# Nanobody variants against a DUF1499 protein

The target is a DUF1499 domain-containing protein from Halomonadaceae. Its site centres on two loop stretches, one acidic and the other bearing a tryptophan.

Target sequence: MITNPLTSKRPQTLGVHQGKLASCPSVPNSVCSQAEDTAHYIEPLDPGWRTKKELMRRLKSALTACEEAEIITATDDYLHAECHSSLGFVDDLELLWSEEEGVCHVRSASRLGVTDLGKNRARVEKLRMLLEGWGFCE

Starting nanobody: QVQLQESGGGLVQPGGSLRLSCIASGRSLSNSALGWFRQVPGKERTFVSGIRWSNGRTYYVNSVKGRFTISRDRAKNTVYLQMNSLKPEDTAVYYCAARFYSEEPLYWGQGTQVTVSS

Predicted structure:
Amino acid sequence: MITNPLTSKRPQTLGVHQGKLASCPSVPNSVCSQAEDTAHYIEPLDPGWRTKKELMRRLKSALTACEEAEIITATDDYLHAECHSSLGFVDDLELLWSEEEGVCHVRSASRLGVTDLGKNRARVEKLRMLLEGWGFCE
Amino acid sequence: QVQLQESGGGLVQPGGSLRLSCIASGRSLSNSALGWFRQVPGKERTFVSGIRWSNGRTYYVNSVKGRFTISRDRAKNTVYLQMNSLKPEDTAVYYCAARFYSEEPLYWGQGTQVTVSS
């Protein structure tokens, strides 16, 4: 089977569908905070002491500072960034604020391949660490 | 809206301890964080510690880590700040505050004085 690492079309799964991010595929190339299985599950991003507005702004700022990320869509409640590798692979990072739950849901998924070697989980945990370092309104 | 009532302030010697309490009423806390700010005269209120109501996750400014512990009692709608190893620079009016995540302004209690002096 031939994969094309230099070309990745934006999947139809991107965006918000019925108030949720898309599920994760069955292969280990993604993490989803709305997943029910432990292999794909990752904890949603906690606002800490921040408002929704502050949290989304900080996440956008962190992604903008990242050389590999390009923000494609950003609204008050939703953000999509493409994360590019030097070999042309693309991961999609999506953030969705849940008013009902008071958290920011996250999906980080590779477009191609059957494994991401833990890259999507590491990306989300790096964002979580950056939020913890910036959680003080001093 | 929400009403916050602090207690537990007072005068204490350096190295001493105090426990602040804040009772919240009038509104569900399920999508909120409660916490403490402090204010020295002539300066703005500054964050001390906070706790997310739903899951108990805690936050501290670096200057109080290891000395202060925030906790909550969900049955009593009360947040506590245990202050140990108090220093003169901890002297301030301490305010209970509530953060509702979709709202910009904080809600405030009346404040309780903490004085650390020989």
């Amino acid at each position: 089977m031939i994969t094309n690492p230099l070309t990745s079309k934006r999947p139809q799964t991107l965006g918000v569908h019925q108030g949720k991010l898309a599920s994760c595929p069955s292969v280990p190339n993604s993490v989803c905070s709305q997943a029910e299985d432990t292999a794909h599950y990752i904890e949603p991003l906690d606002p800490g002491w921040r408002t929704k507005k502050e949290l989304m702004r900080r996440l956008k700022s962190a992604l903008t500072a990242c050389e590999e990320a390009e923000i494609i869509t950003a609204t008050d409640d939703y953000l999509h960034a493409e994360c590019h590798s030097s070999l042309g692979f693309v991961d999609d990072l999506e953030l969705l604020w849940s008013e009902e739950e008071g958290v920011c849901h996250v999906r980080s998924a590779s477009r191609l391949g059957v494994t991401d070697l833990g890259k999507n989980r590491a990306r989300v945990e790096k964002l979580r660490m950056l939020l913890e370092g910036w959680g003080f309104c001093e | 809206q929400v009403q916050l009532q602090e207690s537990g302030g007072g005068l204490v010697q350096p190295g001493g301890s105090l426990r602040l309490s804040c009772i919240a009423s009038g509104r569900s806390l399920s999508n909120s964080a409660l916490g403490w700010f402090r204010q020295v005269p002539g300066k703005e209120r500054t964050f001390v510690s906070g706790i997310r109501w739903s899951n108990g996750r805690t936050y501290y400014v670096n200057s109080v880590k290891g000395r202060f512990t925030i906790s909550r009692d969900r049955a009593k709608n009360t947040v506590y700040l245990q202050m140990n190893s108090l220093k003169p620079e901890d002297t301030a009016v301490y305010y209970c505050a509530a953060r509702f995540y979709s709202e910009e302004p904080l809600y405030w209690g009346q404040g309780t004085q903490v004085t650390v002096s020989s």

All structures and outcomes here are computed, and none has been measured in a lab. Numbering runs sequentially along each chain, without an antibody scheme. Substitutions are always in the binder, and target residues are marked as such. Each variant is compared with the parent, the best design so far.

At the start, binder A33, F37, F47, A97, R99 and L106 surround target W49, while binder R52 and R57 form salt bridges with target D46.

## 1. S102→Y

Q: In which direction does S102→Y push predicted binding?

A: Sharply downward. In CDR3, S102 hydrogen-bonds to target E99, whereas the variant cannot be placed reliably. Tyrosine keeps a hydroxyl, but its ring may be too bulky here.

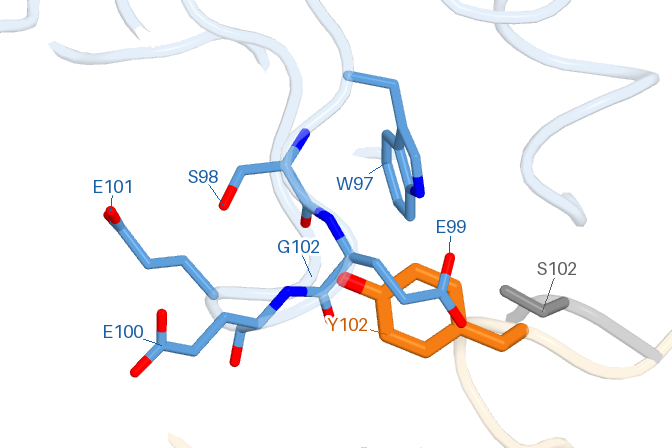
S102→Y overlaid on the parent's pose near target W97 and E99, with the old side chain gray, the new orange and the target blue. These views use one predicted model apiece and draw its polar contacts as dashes; the text counts only contacts that most of the models share.

## 2. A33→N

Q: How does predicted affinity change with A33→N?

A: It falls. A33 in CDR1 rests against target W49, and with asparagine the pose becomes uncertain. A larger, polar group probably suits that ring less well than a methyl.

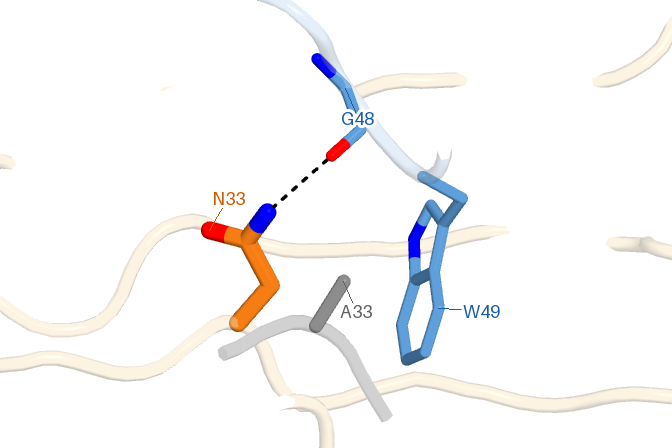
A33→N beside target G48 and W49.

## 3. L34→F and Y59→H

Q: How does a variant with L34→F and Y59→H compare with the parent?

A: It is predicted to bind better and becomes the parent. In CDR2, position 59 trades a hydrogen bond to target D46 and contact with target G48 for packing on target G133 and W134. CDR1 position 34 only grazes the target before and after.

Binder A33 and R52 also reach target W134, and binder F37 meets target F136, although binder F47 leaves target W49. Engaging this additional aromatic surface may explain the pair's gain.

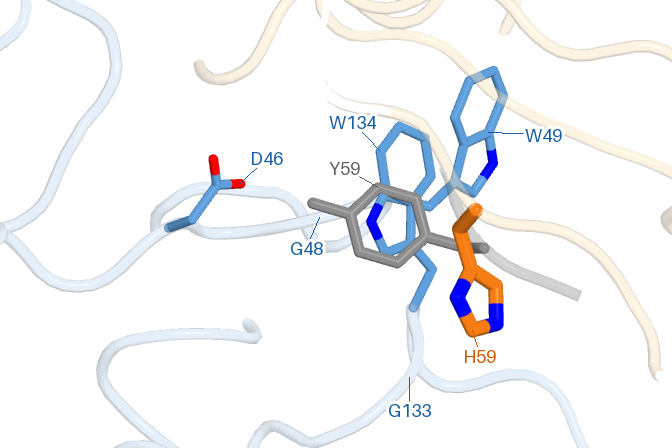
Y59→H with target D46, G133 and W134.

## 4. R52→F and A97→G

Q: Going by the prediction, would I regret ordering R52→F with A97→G?

A: Yes, expected binding is far worse, and no dependable pose emerges. In the parent, R52 in CDR2 pairs with target D46 and hydrogen-bonds to the backbone of target E101 and G102, which phenylalanine's ring cannot do. Glycine removes the CDR3 methyl touching target W49. Either loss could matter.

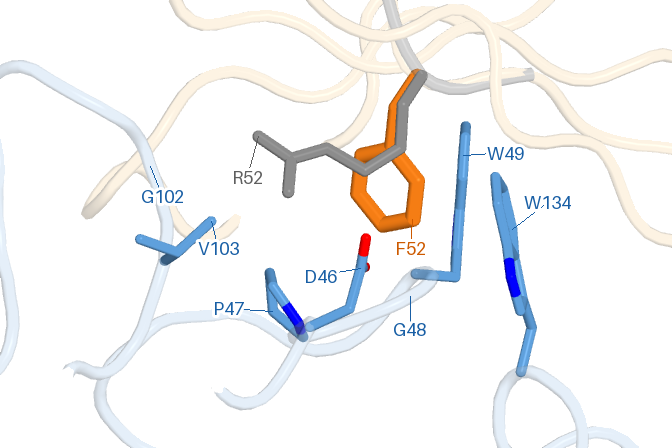
R52→F overlaid on the parent's pose near target D46, G102 and W134.

## 5. R99→L

Q: Is predicted binding lost with R99→L?

A: Yes, it declines. Leucine in CDR3 keeps the packing on target W49 and T51 and adds target R50, but lacks arginine's hydrogen bond to the target W49 backbone. Binder Y101 also loses its bond to target G48. In this parent, the added packing seems not to compensate.

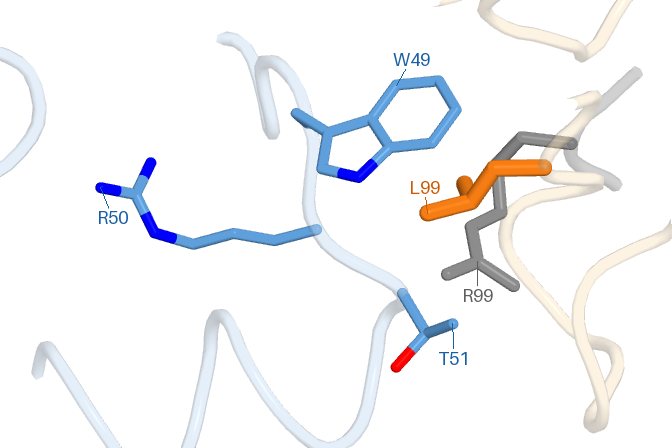
R99→L against target W49, R50 and T51.

## 6. F34→L

Q: Is modelled binding impaired by F34→L?

A: Yes, severely, and the binder's placement becomes unreliable. This reversion keeps H59, showing that the parent depends on F34. Since F34 only brushes target W49 and W134, it may act by supporting the binder's own fold.

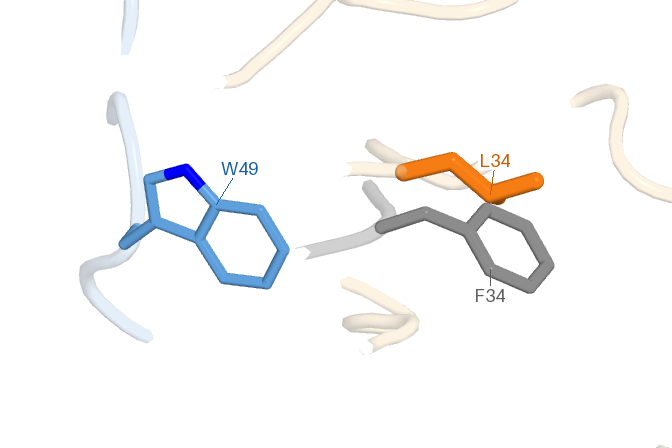
F34→L near target W49.

## 7. E103→D

Q: Which way does E103→D move predicted binding?

A: Steeply downward, leaving no trustworthy pose. E103 in CDR3 scarcely reaches target T51, and aspartate keeps its charge on a shorter side chain. The contacts do not explain the drop.

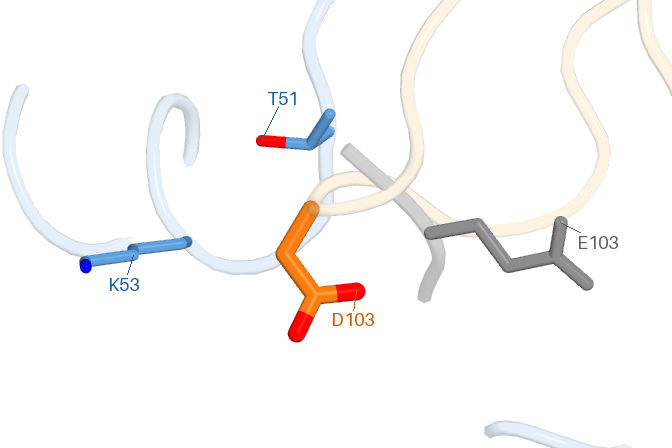
E103→D overlaid on the parent's pose near target T51 and K53.

## 8. A33→N and R99→L

Q: What happens to predicted affinity with A33→N and R99→L together?

A: It falls a long way, and the pose is unresolved. In the parent, A33 touches target W49 and W134, while R99 bonds to the target W49 backbone. Each substitution has already hurt alone, and together they probably disturb the fit around target W49.

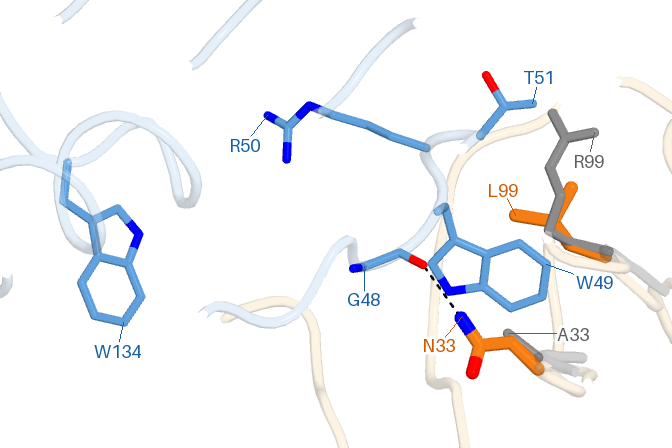
A33→N and R99→L around target W49, T51 and W134.

## 9. E103→Q

Q: How does E103→Q measure up against the parent?

A: It is predicted to do far worse, with no convincing placement. Glutamine keeps glutamate's length but drops its charge. With aspartate also failing, both may matter, though the faint contact with target T51 does not show why.

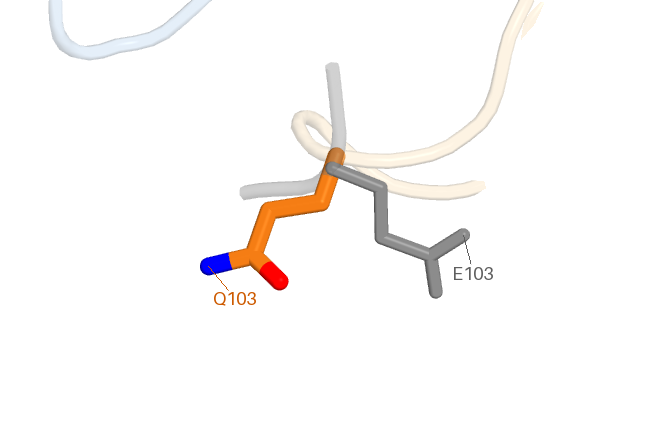
E103→Q, with no target residue close enough to draw.

## 10. N31→K and A98→W

Q: Would N31→K with A98→W be an order to regret?

A: Probably, as predicted binding gets worse. In CDR1, N31's hydrogen bond to the target E99 backbone gives way to lysine packing, with no salt bridge. CDR3 position 98 stays marginal to target W49.

Binder R99 gains a salt bridge with target E54, but binder R52 shifts from target E101 and W134 toward target P47 and G48. Neither substitution can be singled out.

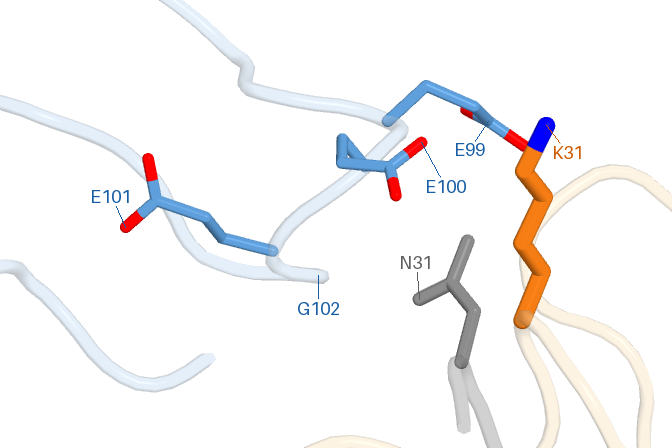
N31→K beside target E99, E100 and E101.

## 11. R52→W

Q: Does R52→W cost predicted binding?

A: Yes, a great deal, and the complex cannot be modelled with confidence. Tryptophan cannot replace arginine's salt bridge to target D46 and is unlikely to reproduce its bonds to the target E101 and G102 backbone. This acidic patch seems to favor a flexible, positive side chain.

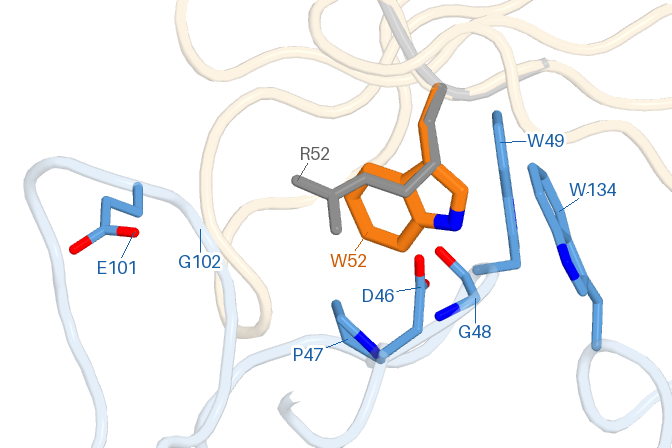
R52→W overlaid on the parent's pose near target D46, E101 and G102.

## 12. H59→Y and S102→R

Q: Do H59→Y and S102→R impair modelled binding?

A: Yes, heavily, and no pose is well supported. The parent's H59 lies against target G133 and W134, and its S102 bonds to target E99. Arginine could pair with glutamate but, like tyrosine at 102, may be too large. The effect of H59→Y cannot be separated.

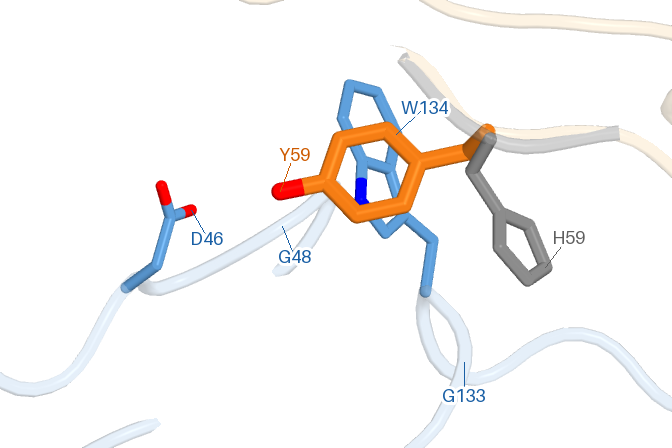
H59→Y overlaid on the parent's pose near target D46, G133 and W134.

## 13. A33→W and G50→Y

Q: Where do A33→W and G50→Y send predicted binding?

A: Far downward, with the pose left in doubt. A33 fits against target W49 and W134, and G50 in CDR2 lies at the edge of target W134. Large rings probably crowd the space these target tryptophans occupy.

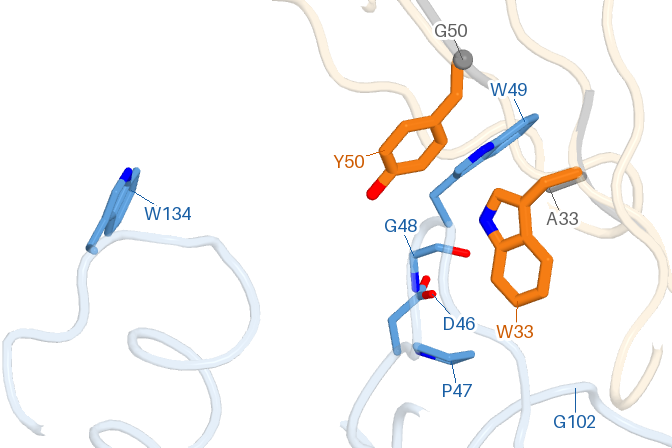
A33→W and G50→Y near target W49 and W134.

## 14. N31→T and A97→H

Q: What change in predicted affinity follows N31→T with A97→H?

A: A large fall, without a reliable pose. Threonine may be too short to keep N31's bond to the target E99 backbone, and histidine may not fit where A97 meets target W49. Either could be responsible.

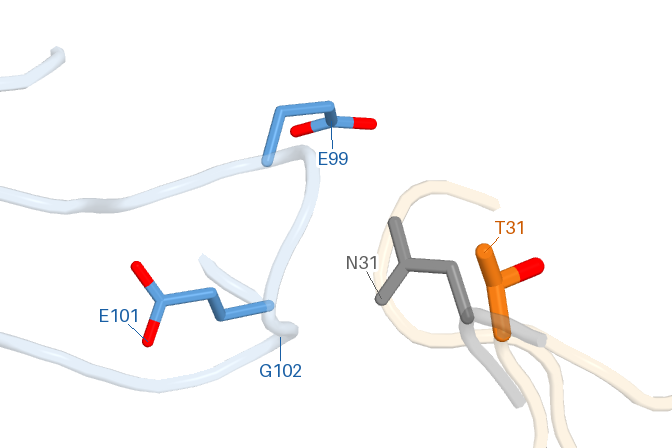
N31→T near target E99, E101 and G102.

## 15. N55→D and R99→L

Q: How does the pair N55→D and R99→L fare against the parent?

A: It is predicted to bind better and becomes the parent. L99 again gives up the backbone bond and packs on target W49, R50 and T51. In CDR2, N55 skims target D46, while D55 makes no lasting target contact. Binder S54 gains a bond to the target E101 backbone as binder R52 loses its bonds to target E101 and G102.

R99→L alone hurt the same parent, so D55 makes the difference when leucine is present. It may reposition CDR2, though its own contacts give no explanation.

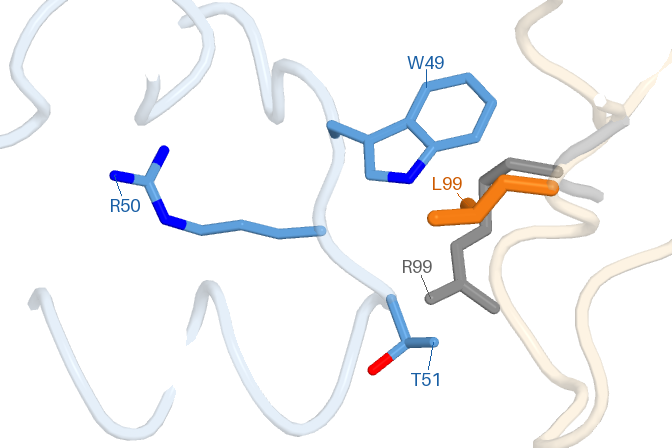
R99→L alongside target W49, R50 and T51.

## 16. I51→W and Y101→K

Q: Do the predictions suggest I would regret ordering I51→W with Y101→K?

A: Yes, expected binding is much worse, and the placement is uncertain. Y101 in CDR3 packs on target P47, W97 and G102, a surface lysine would probably fill poorly. I51 in CDR2 hardly touches target W134, but tryptophan there could strain the binder's fold. The effects are not separated.

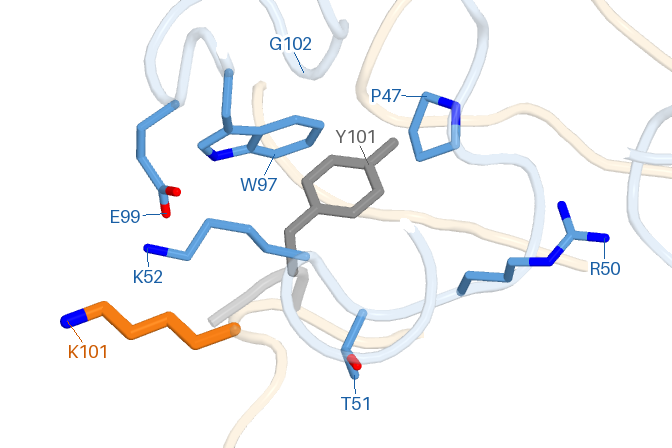
Y101→K overlaid on the parent's pose near target P47, K52 and W97.

## 17. E103→M

Q: Is predicted binding given up with E103→M?

A: Yes, it drops sharply, and no firm pose results. Methionine is long like glutamate but nonpolar. Given how little E103 touches target T51, it may instead help shape CDR3.

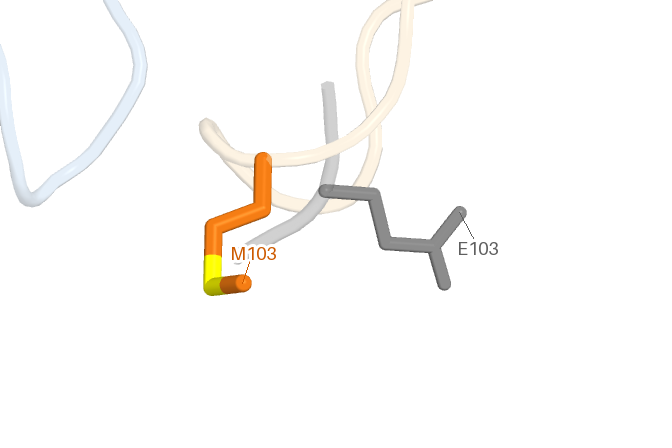
E103→M overlaid on the parent's pose, with no target residue near enough to draw.

## 18. L106→P

Q: Does L106→P impair modelled binding?

A: No, it enhances it, and the substitution is kept. Proline in CDR3 packs on target W49 as leucine did, and binder E104 now rests on target T51. Proline's restricted backbone may hold the loop in a favorable shape.

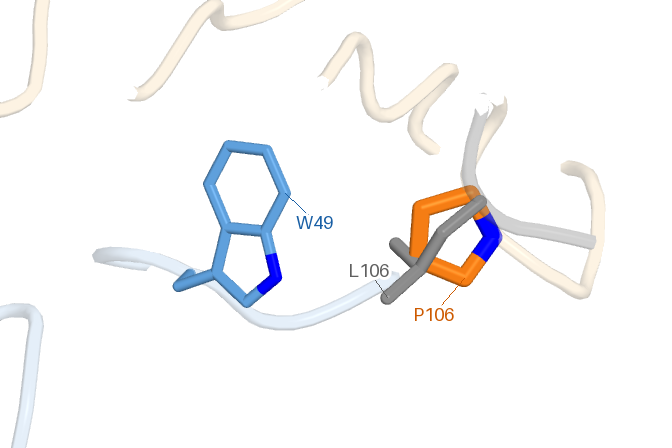
L106→P against target W49.

## The best design

Variant 18 is the best overall, carrying L34→F, N55→D, Y59→H, R99→L and L106→P. Its interface is modelled confidently, and it is predicted to bind far better than the start.

Final nanobody: QVQLQESGGGLVQPGGSLRLSCIASGRSLSNSAFGWFRQVPGKERTFVSGIRWSDGRTHYVNSVKGRFTISRDRAKNTVYLQMNSLKPEDTAVYYCAALFYSEEPPYWGQGTQVTVSS

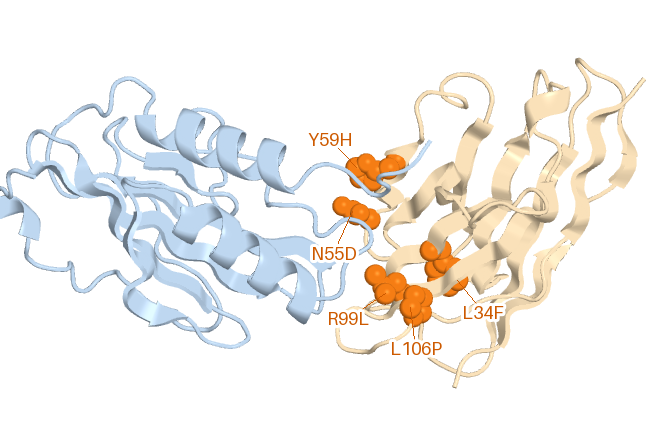
The final complex, with the target pale blue, the binder pale orange and side chains differing from the start as orange spheres.

## What this target wants

The predictions favor a nonpolar cradle for target W49, built from binder A33, F37, A97, L99 and P106, with leucine helpful only alongside D55. Binder F47 and H59 cover target W134, and binder Y101 lays its ring against target P47 and W97.

The acidic loops favor well-placed polar partners. Binder R52 pairs with target D46, and R57 with target E43. Binder H59, S54 and S102 hydrogen-bond to target D46, the target E101 backbone and target E99, respectively.

The predictions also favor keeping binder F34 and E103 despite their slight contact. They argue against enlarging binder A33 or S102, replacing binder R52 with an aromatic residue, or substituting binder E103 even conservatively.